Side-chain replacements in a minibinder for the hydroxylase PMT_0286

The binder covers a surface made mostly of strands and loops on PMT_0286, a PKHD-type hydroxylase from Prochlorococcus marinus. It has 74 residues, forming an acidic N-terminal loop and two helices. All structures and effects on binding described here are a prediction model's estimates, not measurements.

Target sequence: MEPLTHPLLDEATVSQLRATLLADETSWQDGRKTAGYQAAEVKNNLQLDRNSKTAKENSQLVIKQLESDPLVKSFALPRHIHGVMFSRSGIGQGYGMHVDNAYMSSGRSDLSFTLFLNEPESYEGGALCIQTLQDSKQVKLPAGQVIIYPSTSLHAVETVTAGERLVCVGWIQSYISSNEDRTILFGLNAGARALLAEHGRSPELDLIFQAYTNLLRRLGS

Starting binder: SFDEDDEDGDENVTKEEYREWLEDELFNLKNLLMELQRMLARGGGSPKEEARGKELIEMVKKYIAQAQEELAKQ

Modelled complex:
């Protein structure tokens, strides 16, 4: 399954979100308890305390945007968006190549997302590196853009060498746990919607959308 | 192996917690390896897709070996 990149927040919204997050000087914590035992391939960052008012309100903003976006809905088929956190990576910080856990206390991880909150020109290094079935990707999106990719993917964050990387990350439990089935359903829905936009509603498209809906019921969990 | 020490008393991760993290990662990598091998065995991919699948399998095997080596030092 190829990752999806997509504009999620407009410039005004992402600028306000970034300003709100950075104004909270007291709620940022070490992202992992790894000091003293770090491997060369595992790095720390700062994470906003998930119990803070800042984190709760702004994670809800991100969740609502993801749940309401038509392309995200079609691509991810989101049932439950969880584990949402805000992360800062400064000079010398990154994260070595790894695979996320399939089950977390907050839910199953079928897809991962990274929403970029500052401009790629404001920091050096810090690309999200994803090994896909098609190629190796290095991802450094404009502020307000999201990448959504399979949680089964090997991925890393390059060490930041200048500036500071600010992101929102989290997981999606999909109605469809299979990467292959989600890819098939996404293509079917995208094709049908393109034909609808070009030709309008027809009995043939009604049959295709009926089949799509019935496949969702059959393949869903 | 790590050259780091928690003599300062400020460490957030114990040696046992780090070992558990490595064990979780090893489990995740082995699951990914099995899924890639199943996908390749089913066939039906283009020659390019099969070559990429084999490349990913070798990458995952490399990271498994690294995690196993690191665990052996703990």
């Amino acid at each position: 399954m190829e990752p999806l990149t997509h504009p999620l927040l407009d410039e005004a919204t992402v600028s306000q979100l970034r300003a709100t997050l950075l104004a909270d000087e007291t709620s940022w914590q070490d992202g992992r308890k790894t000091a003293g035992y770090q491997a060369a391939e595992v790095k720390n960052n700062l994470q906003l305390d998930r119990n803070s008012k800042t984190a709760k309100e702004n994670s809800q903003l991100v969740i609502k945007q993801l749940e309401s976006d038509p392309l995200v809905k079609s691509f991810a088929l989101p049932r439950h968006i969880h584990g949402v956190m805000f992360s800062r990576s400064g000079i010398g910080q990154g994260y070595g190549m790894h695979v996320d856990n399939a089950y977390m206390s907050s839910g199953r991880s079928d897809l991962s997302f990274t929403l970029f909150l500052n401009e790629p020109e404001s920091y050096e290094g810090g690309a999200l590196c994803i090994q896909t079935l098609q190629d190796s990707k290095q991802v450094k999106l404009p502020a307000g853009q999201v990448i959504i990719y399979p949680s089964t993917s090997l991925h890393a964050v390059e060490t930041v060498t200048a500036g500071e990387r600010l992101v929102c990350v989290g997981w999606i439990q999909s109605y469809i746990s299979s990467n292959e089935d989600r890819t098939i359903l996404f293509g079917l829905n995208a094709g049908a919607r393109a034909l609808l936009a070009e030709h309008g509603r027809s009995p043939e498209l009604d049959l295709i959308f009926q089949a799509y809906t019935n496949l969702l019921r059959r393949l869903g969990s | 192996s790590f050259d780091e020490d928690d003599e300062d008393g400020d460490e957030n991760v114990t040696k046992e917690e780090y070992r558990e993290w490595l064990e979780d990662e090893l489990f995740n990598l082995k699951n990914l390896l099995m899924e890639l091998q199943r996908m390749l065995a089913r066939g039906g991919g283009s020659p390019k897709e099969e070559a990429r699948g084999k490349e990913l399998i070798e990458m995952v095997k490399k990271y498994i070996a690294q995690a196993q080596e690191e665990l052996a030092k703990q």

Each mutant is compared with the template, the best design so far, which at first is the starting binder. All replacements are in the binder.

1. What does V13M do in the N-terminal loop? Predicted affinity is much lower. Val13 has no consistent target contact, yet the mutant cannot be placed reliably on the target. The contacts do not explain the loss.

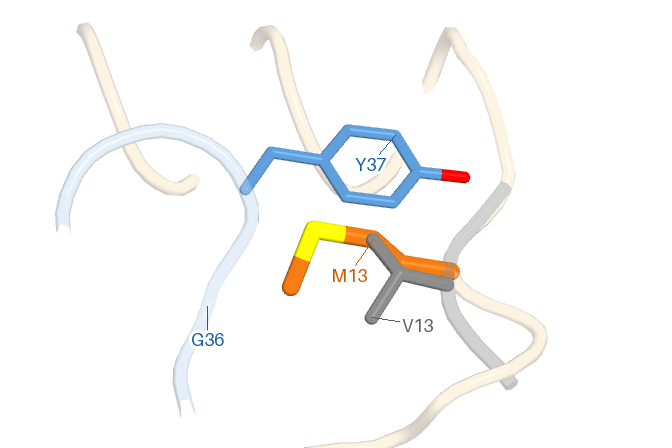
V13M near target Gly36 and Tyr37, with the old binder overlaid on the new pose (old side chain gray, new orange, target residues blue). In every panel, a dashed line is a polar contact in that particular model; some don't hold up in repeat predictions, and the text doesn't count them.

2. How does E25Q in helix 1 fare? It is predicted to be strongly deleterious. Glu25 rests against target His98 and hydrogen-bonds to the backbone of target Val99. Glutamine is similar in shape but uncharged, and this mutant has no dependable binding position.

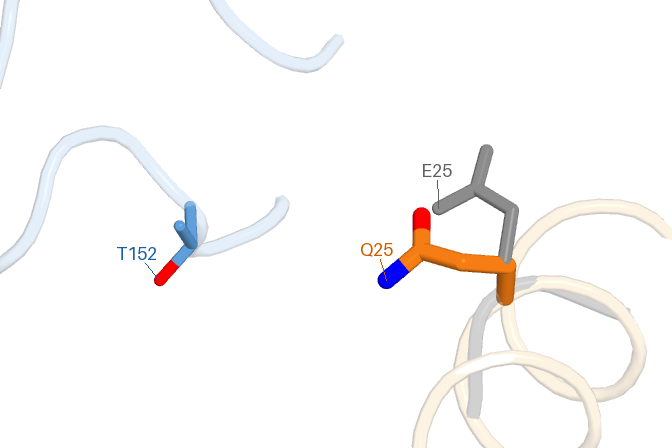
E25Q near target Thr152, with the old binder overlaid on the new pose.

3. What if E25Q comes with the loop replacements E7P and D8E? The modelled interaction gets much stronger, and this mutant becomes the template. Gln25 keeps the contacts with target His98 and Val99, while the binder shifts and its Trp21 leaves target Val42. Since E25Q alone fares badly, one or both loop replacements presumably contribute, perhaps by reshaping the loop. Neither position has a steady contact, before or after, to explain the gain.

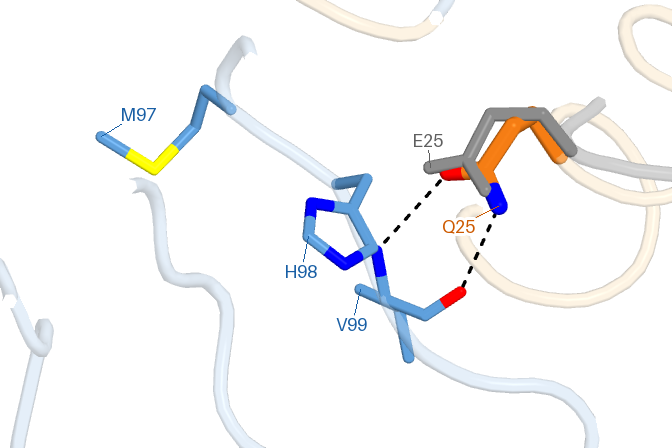
E25Q with target Met97, His98 and Val99.

4. Does Y18H in helix 1 matter? It is predicted to be neutral. Tyr18 lies against target Thr34, whereas His18 meets neighboring Ala35 and Gly36 in a shifted pose. Binder Ser1 gains backbone hydrogen bonds and binder Met59 leaves target Leu154, apparently an even trade.

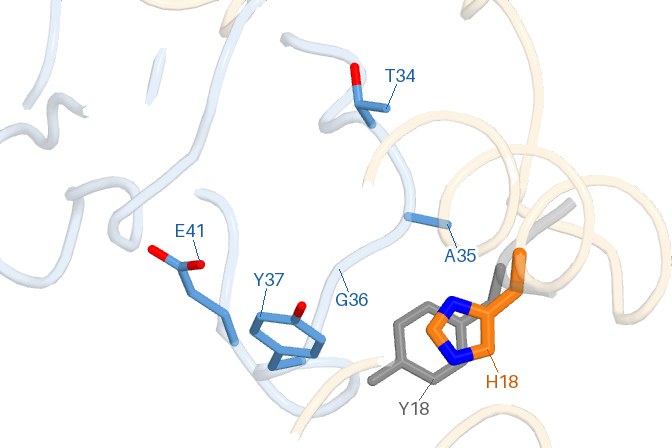
Y18H with target Thr34, Ala35 and Gly36.

5. What follows from R52N in helix 2? Predicted affinity falls sharply. Arg52 hydrogen-bonds to target Gln131 and the backbones of Thr132 and Asp135. The shorter Asn52 bonds to the backbones of target Leu133 and Gln134 instead, and binder Leu56 loses its contact with Leu133 as the pose shifts. Arginine's reach and multiple hydrogen-bond donors probably suit this loop.

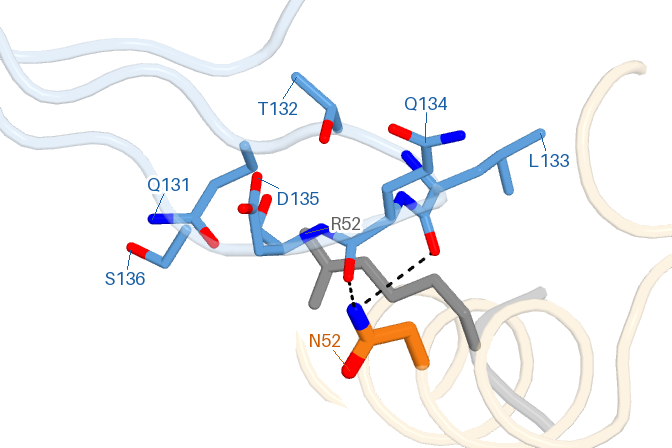
R52N with target Gln131 through Ser136.

6. How does the interface take W21Y in helix 1? The modelled interaction is about as strong as before. Tyr21 keeps tryptophan's contact with target Gly36, and also touches target Tyr37 and hydrogen-bonds to its backbone. Losses in the shifted pose, including the salt bridge from binder Arg42 to target Glu180, may offset this.

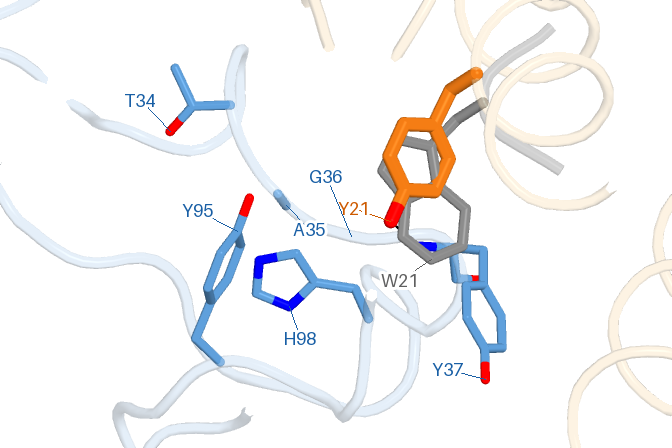
W21Y with target Gly36, Tyr37 and Tyr95.

7. What is the effect of L56Q in helix 2? The modelled interaction gets much weaker. Leu56 sits against target Leu133, and with glutamine the model finds no convincing pose. A polar amide is probably a poor partner for that hydrophobic side chain.

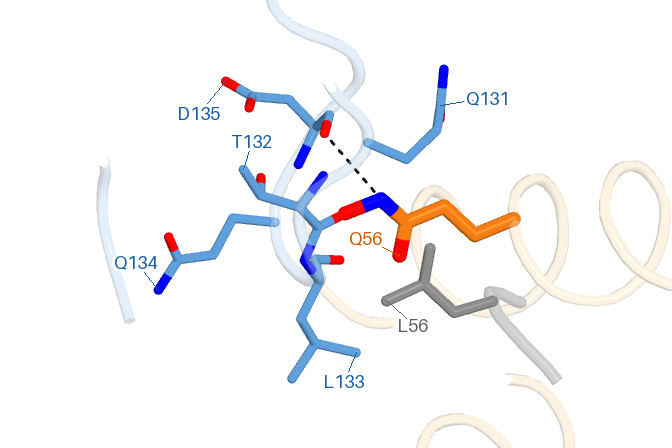
L56Q with target Gln131 through Asp135.

8. What happens when D10A and V13M in the loop join W21F in helix 1? Predicted affinity is about unchanged. Asp10 and Val13 only graze the target, whereas Ala10 hydrogen-bonds through its backbone to target Thr34 and Met13 contacts target Ala35. Phe21 gives up target Gly36 and just brushes Tyr95. The pose shifts, and the individual effects cannot be separated.

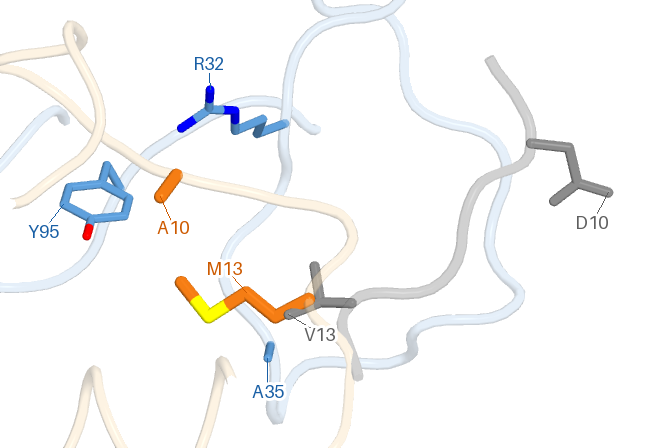
D10A and V13M near target Arg32, Ala35 and Tyr95, with the old binder overlaid on the new pose.

9. How does Y18T in helix 1 compare? It is predicted to be neutral. The contact moves from target Thr34 to Ala35 as the pose shifts. With both histidine and threonine tolerated, position 18 seems not to need a large ring.

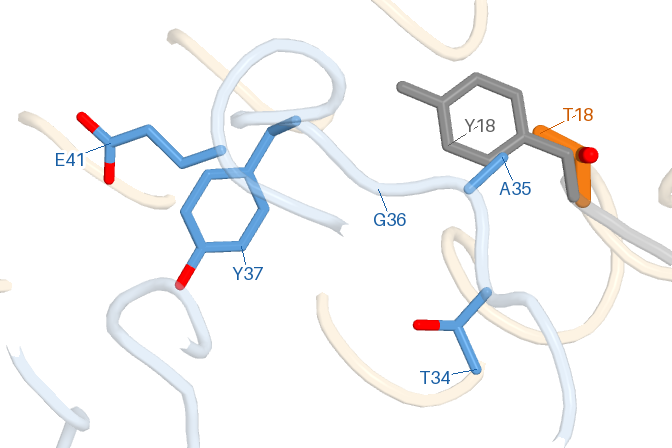
Y18T with target Thr34, Ala35 and Gly36.

10. What does E11P do in the loop? The modelled interaction holds about steady. Glu11's backbone hydrogen bond to target Arg32 gives way to proline resting against target Thr34, Ala35 and Tyr95. Binder Asp5 gains a salt bridge to Arg32, but binder Glu4 approaches the likewise negative target Asp100, so the changes may cancel.

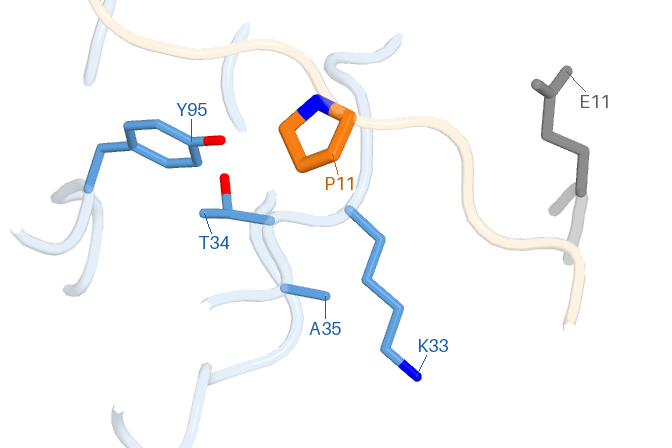
E11P near target Thr34, Ala35 and Tyr95, with the old binder overlaid on the new pose.

11. What about W21K, N28M and R52S, spread over both helices? Together they are predicted to be strongly deleterious, and no reliable pose emerges. In the template, Trp21 touches target Gly36, Asn28 hydrogen-bonds to target Val99 and Asn101, and Arg52 holds the loop around target Leu133. Methionine lacks asparagine's amide and serine lacks arginine's reach, but no single replacement can be blamed.

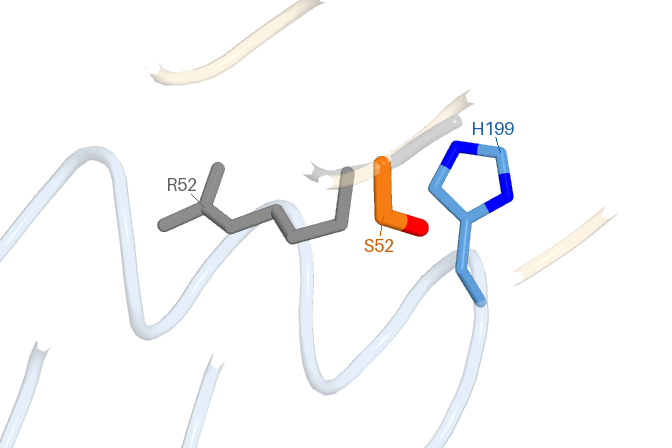
R52S near target His199, with the old binder overlaid on the new pose.

12. How does G45L fare in the loop between the helices? Predicted affinity is higher, and the mutant becomes the template. Gly45 has no regular partner, while Leu45 lightly touches target Leu133. Binder Glu49 gains a hydrogen bond to target Gln134 and binder Leu56 meets target Gln131, although the salt bridge to target Glu180 is lost. The benefit may come from a closer fit around this whole loop.

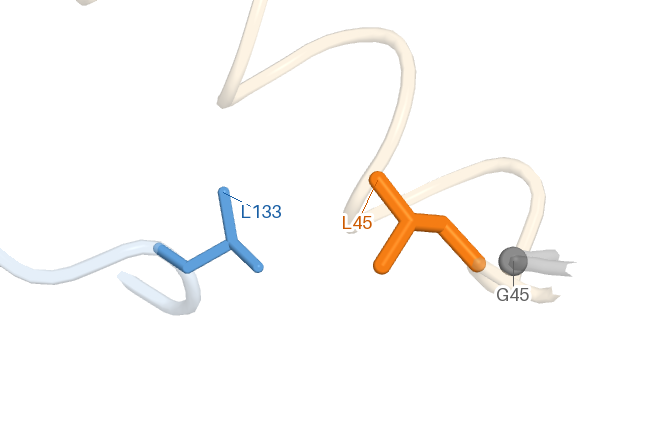
G45L with target Leu133.

13. What comes of D6L and D10Q in the loop with W21Q in helix 1? The combination is predicted to be neutral. In a shifted pose, position 6 trades target Met85 for Asp100, Ser112, Gly170 and Trp171. Positions 10 and 21 both leave target Tyr95, with Gln10 hydrogen-bonding to target Gln47 and Gln21 skimming target Thr34. Gains and losses seem to balance.

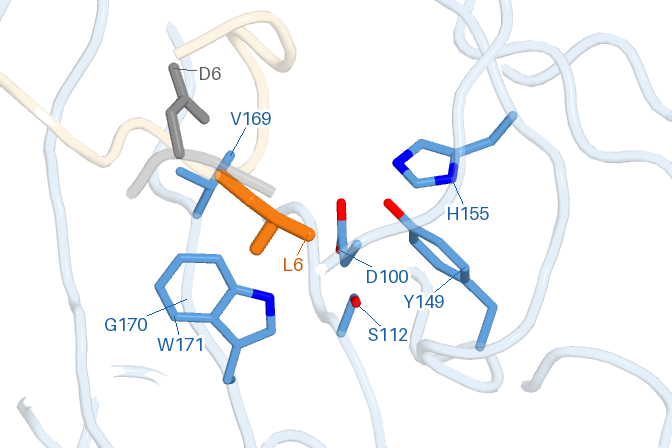
D6L with target Asp100, Ser112, Gly170 and Trp171.

14. Does D5L in the loop make a difference? The modelled interaction gets weaker. Asp5's backbone hydrogen-bonds to target Arg50, whereas Leu5's bonds to target Gln38, and the leucine lies against Gln38 and Val42. The shifted pose breaks the hydrogen bond from binder Asp24 to target Asn101 and parts binder Gln25 from target His98, which may account for the cost.

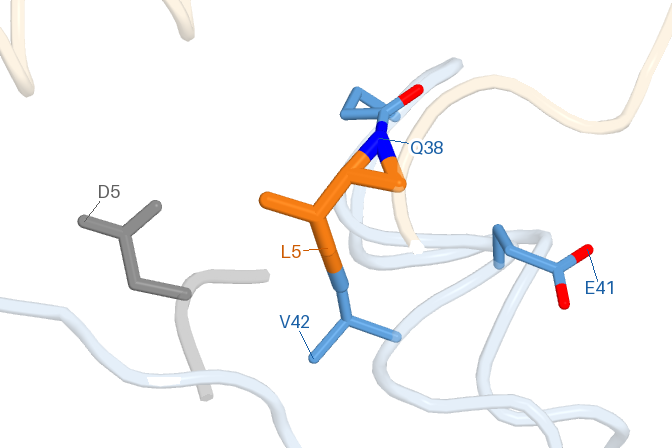
D5L near target Gln38, Glu41 and Val42, with the old binder overlaid on the new pose.

15. What is the result of E35I in helix 1? It is predicted to be deleterious. Glu35 lies near the like charge of target Glu180, so removing it might be expected to help. However, Ile35 finds no steady partner, the pose shifts, and binder Asp24 and Leu56 lose contacts with target Asn101 and Gln131, respectively. These losses may outweigh any relief of repulsion.

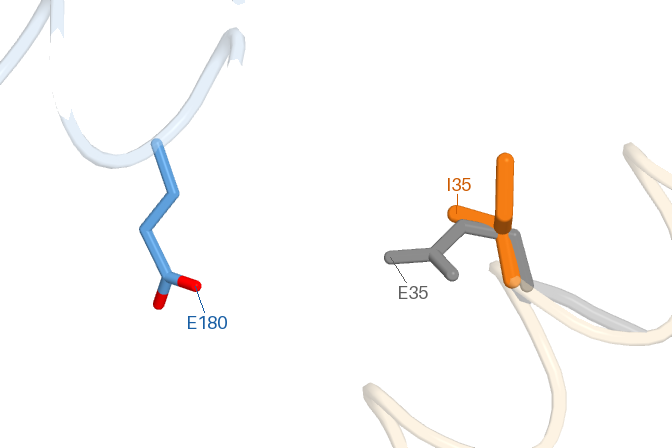
E35I with target Glu180.

16. How does the loop replacement V13M behave in the present template? Predicted affinity stays about the same. Val13's backbone hydrogen bond to target Lys33 is exchanged for methionine lying against Lys33 and Thr34. The contrast with mutant 1 suggests that the effect depends on the rest of the binder.

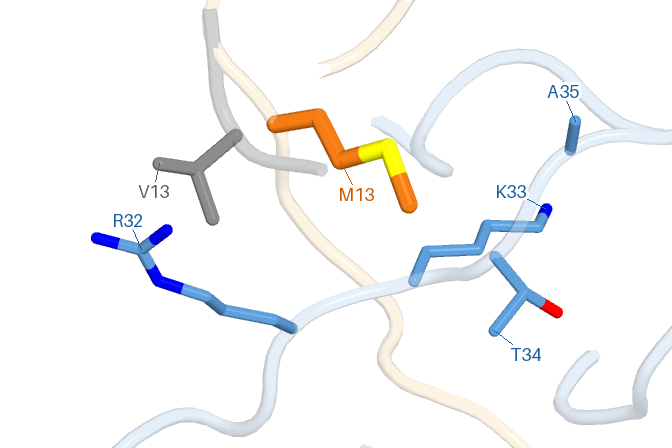
V13M with target Arg32 through Ala35.

17. What does E4Q do near the N-terminus? It is predicted to be slightly beneficial and is kept. Glu4 only grazes target Arg50, while Gln4 hydrogen-bonds to target Asp100 and the Asn101 backbone and nestles against Met104 and Trp171. A neutral amide can probably settle beside Asp100 where a carboxylate would be repelled.

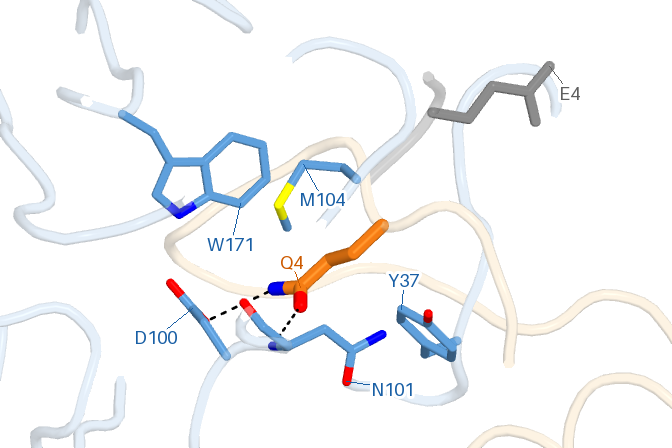
E4Q near target Asp100, Asn101, Met104 and Trp171, with the old binder overlaid on the new pose.

Mutant 17 is the best design overall, carrying E4Q, E7P, D8E, E25Q and G45L. Its interface is modelled with confidence, and its predicted affinity is much higher than the starting binder's.

Final binder: SFDQDDPEGDENVTKEEYREWLEDQLFNLKNLLMELQRMLARGGLSPKEEARGKELIEMVKKYIAQAQEELAKQ

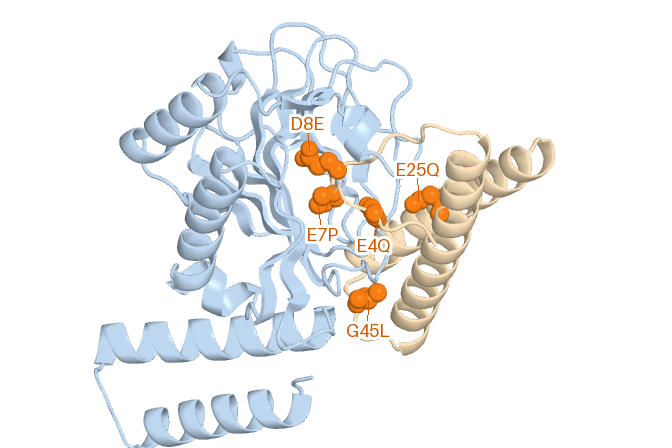
The final complex, with the target pale blue, the binder pale orange and side chains that differ from the start as orange spheres.

The predictions favor a binder that holds three parts of this target. Around target Leu133, they favor a long hydrogen-bond donor at binder position 52 and leucines at 56 and 45. Along target Met97 to Asn101, the favored design uses polar Asp24, Gln25 and Asn28 for hydrogen bonds, with Tyr63 against target Met97 and Leu154. On the target's strands, it places Pro7 against target Val169 and Trp171 and pairs Glu8 with target Arg165, although those two replacements are never tested separately. A neutral amide at binder position 4 adds a little.

Binder positions 18 and 21 appear tolerant. The predictions argue against shortening Arg52, making Leu56 polar, putting branched hydrophobic residues in place of Asp5 or Glu35, and introducing Gln25 without the accompanying loop replacements.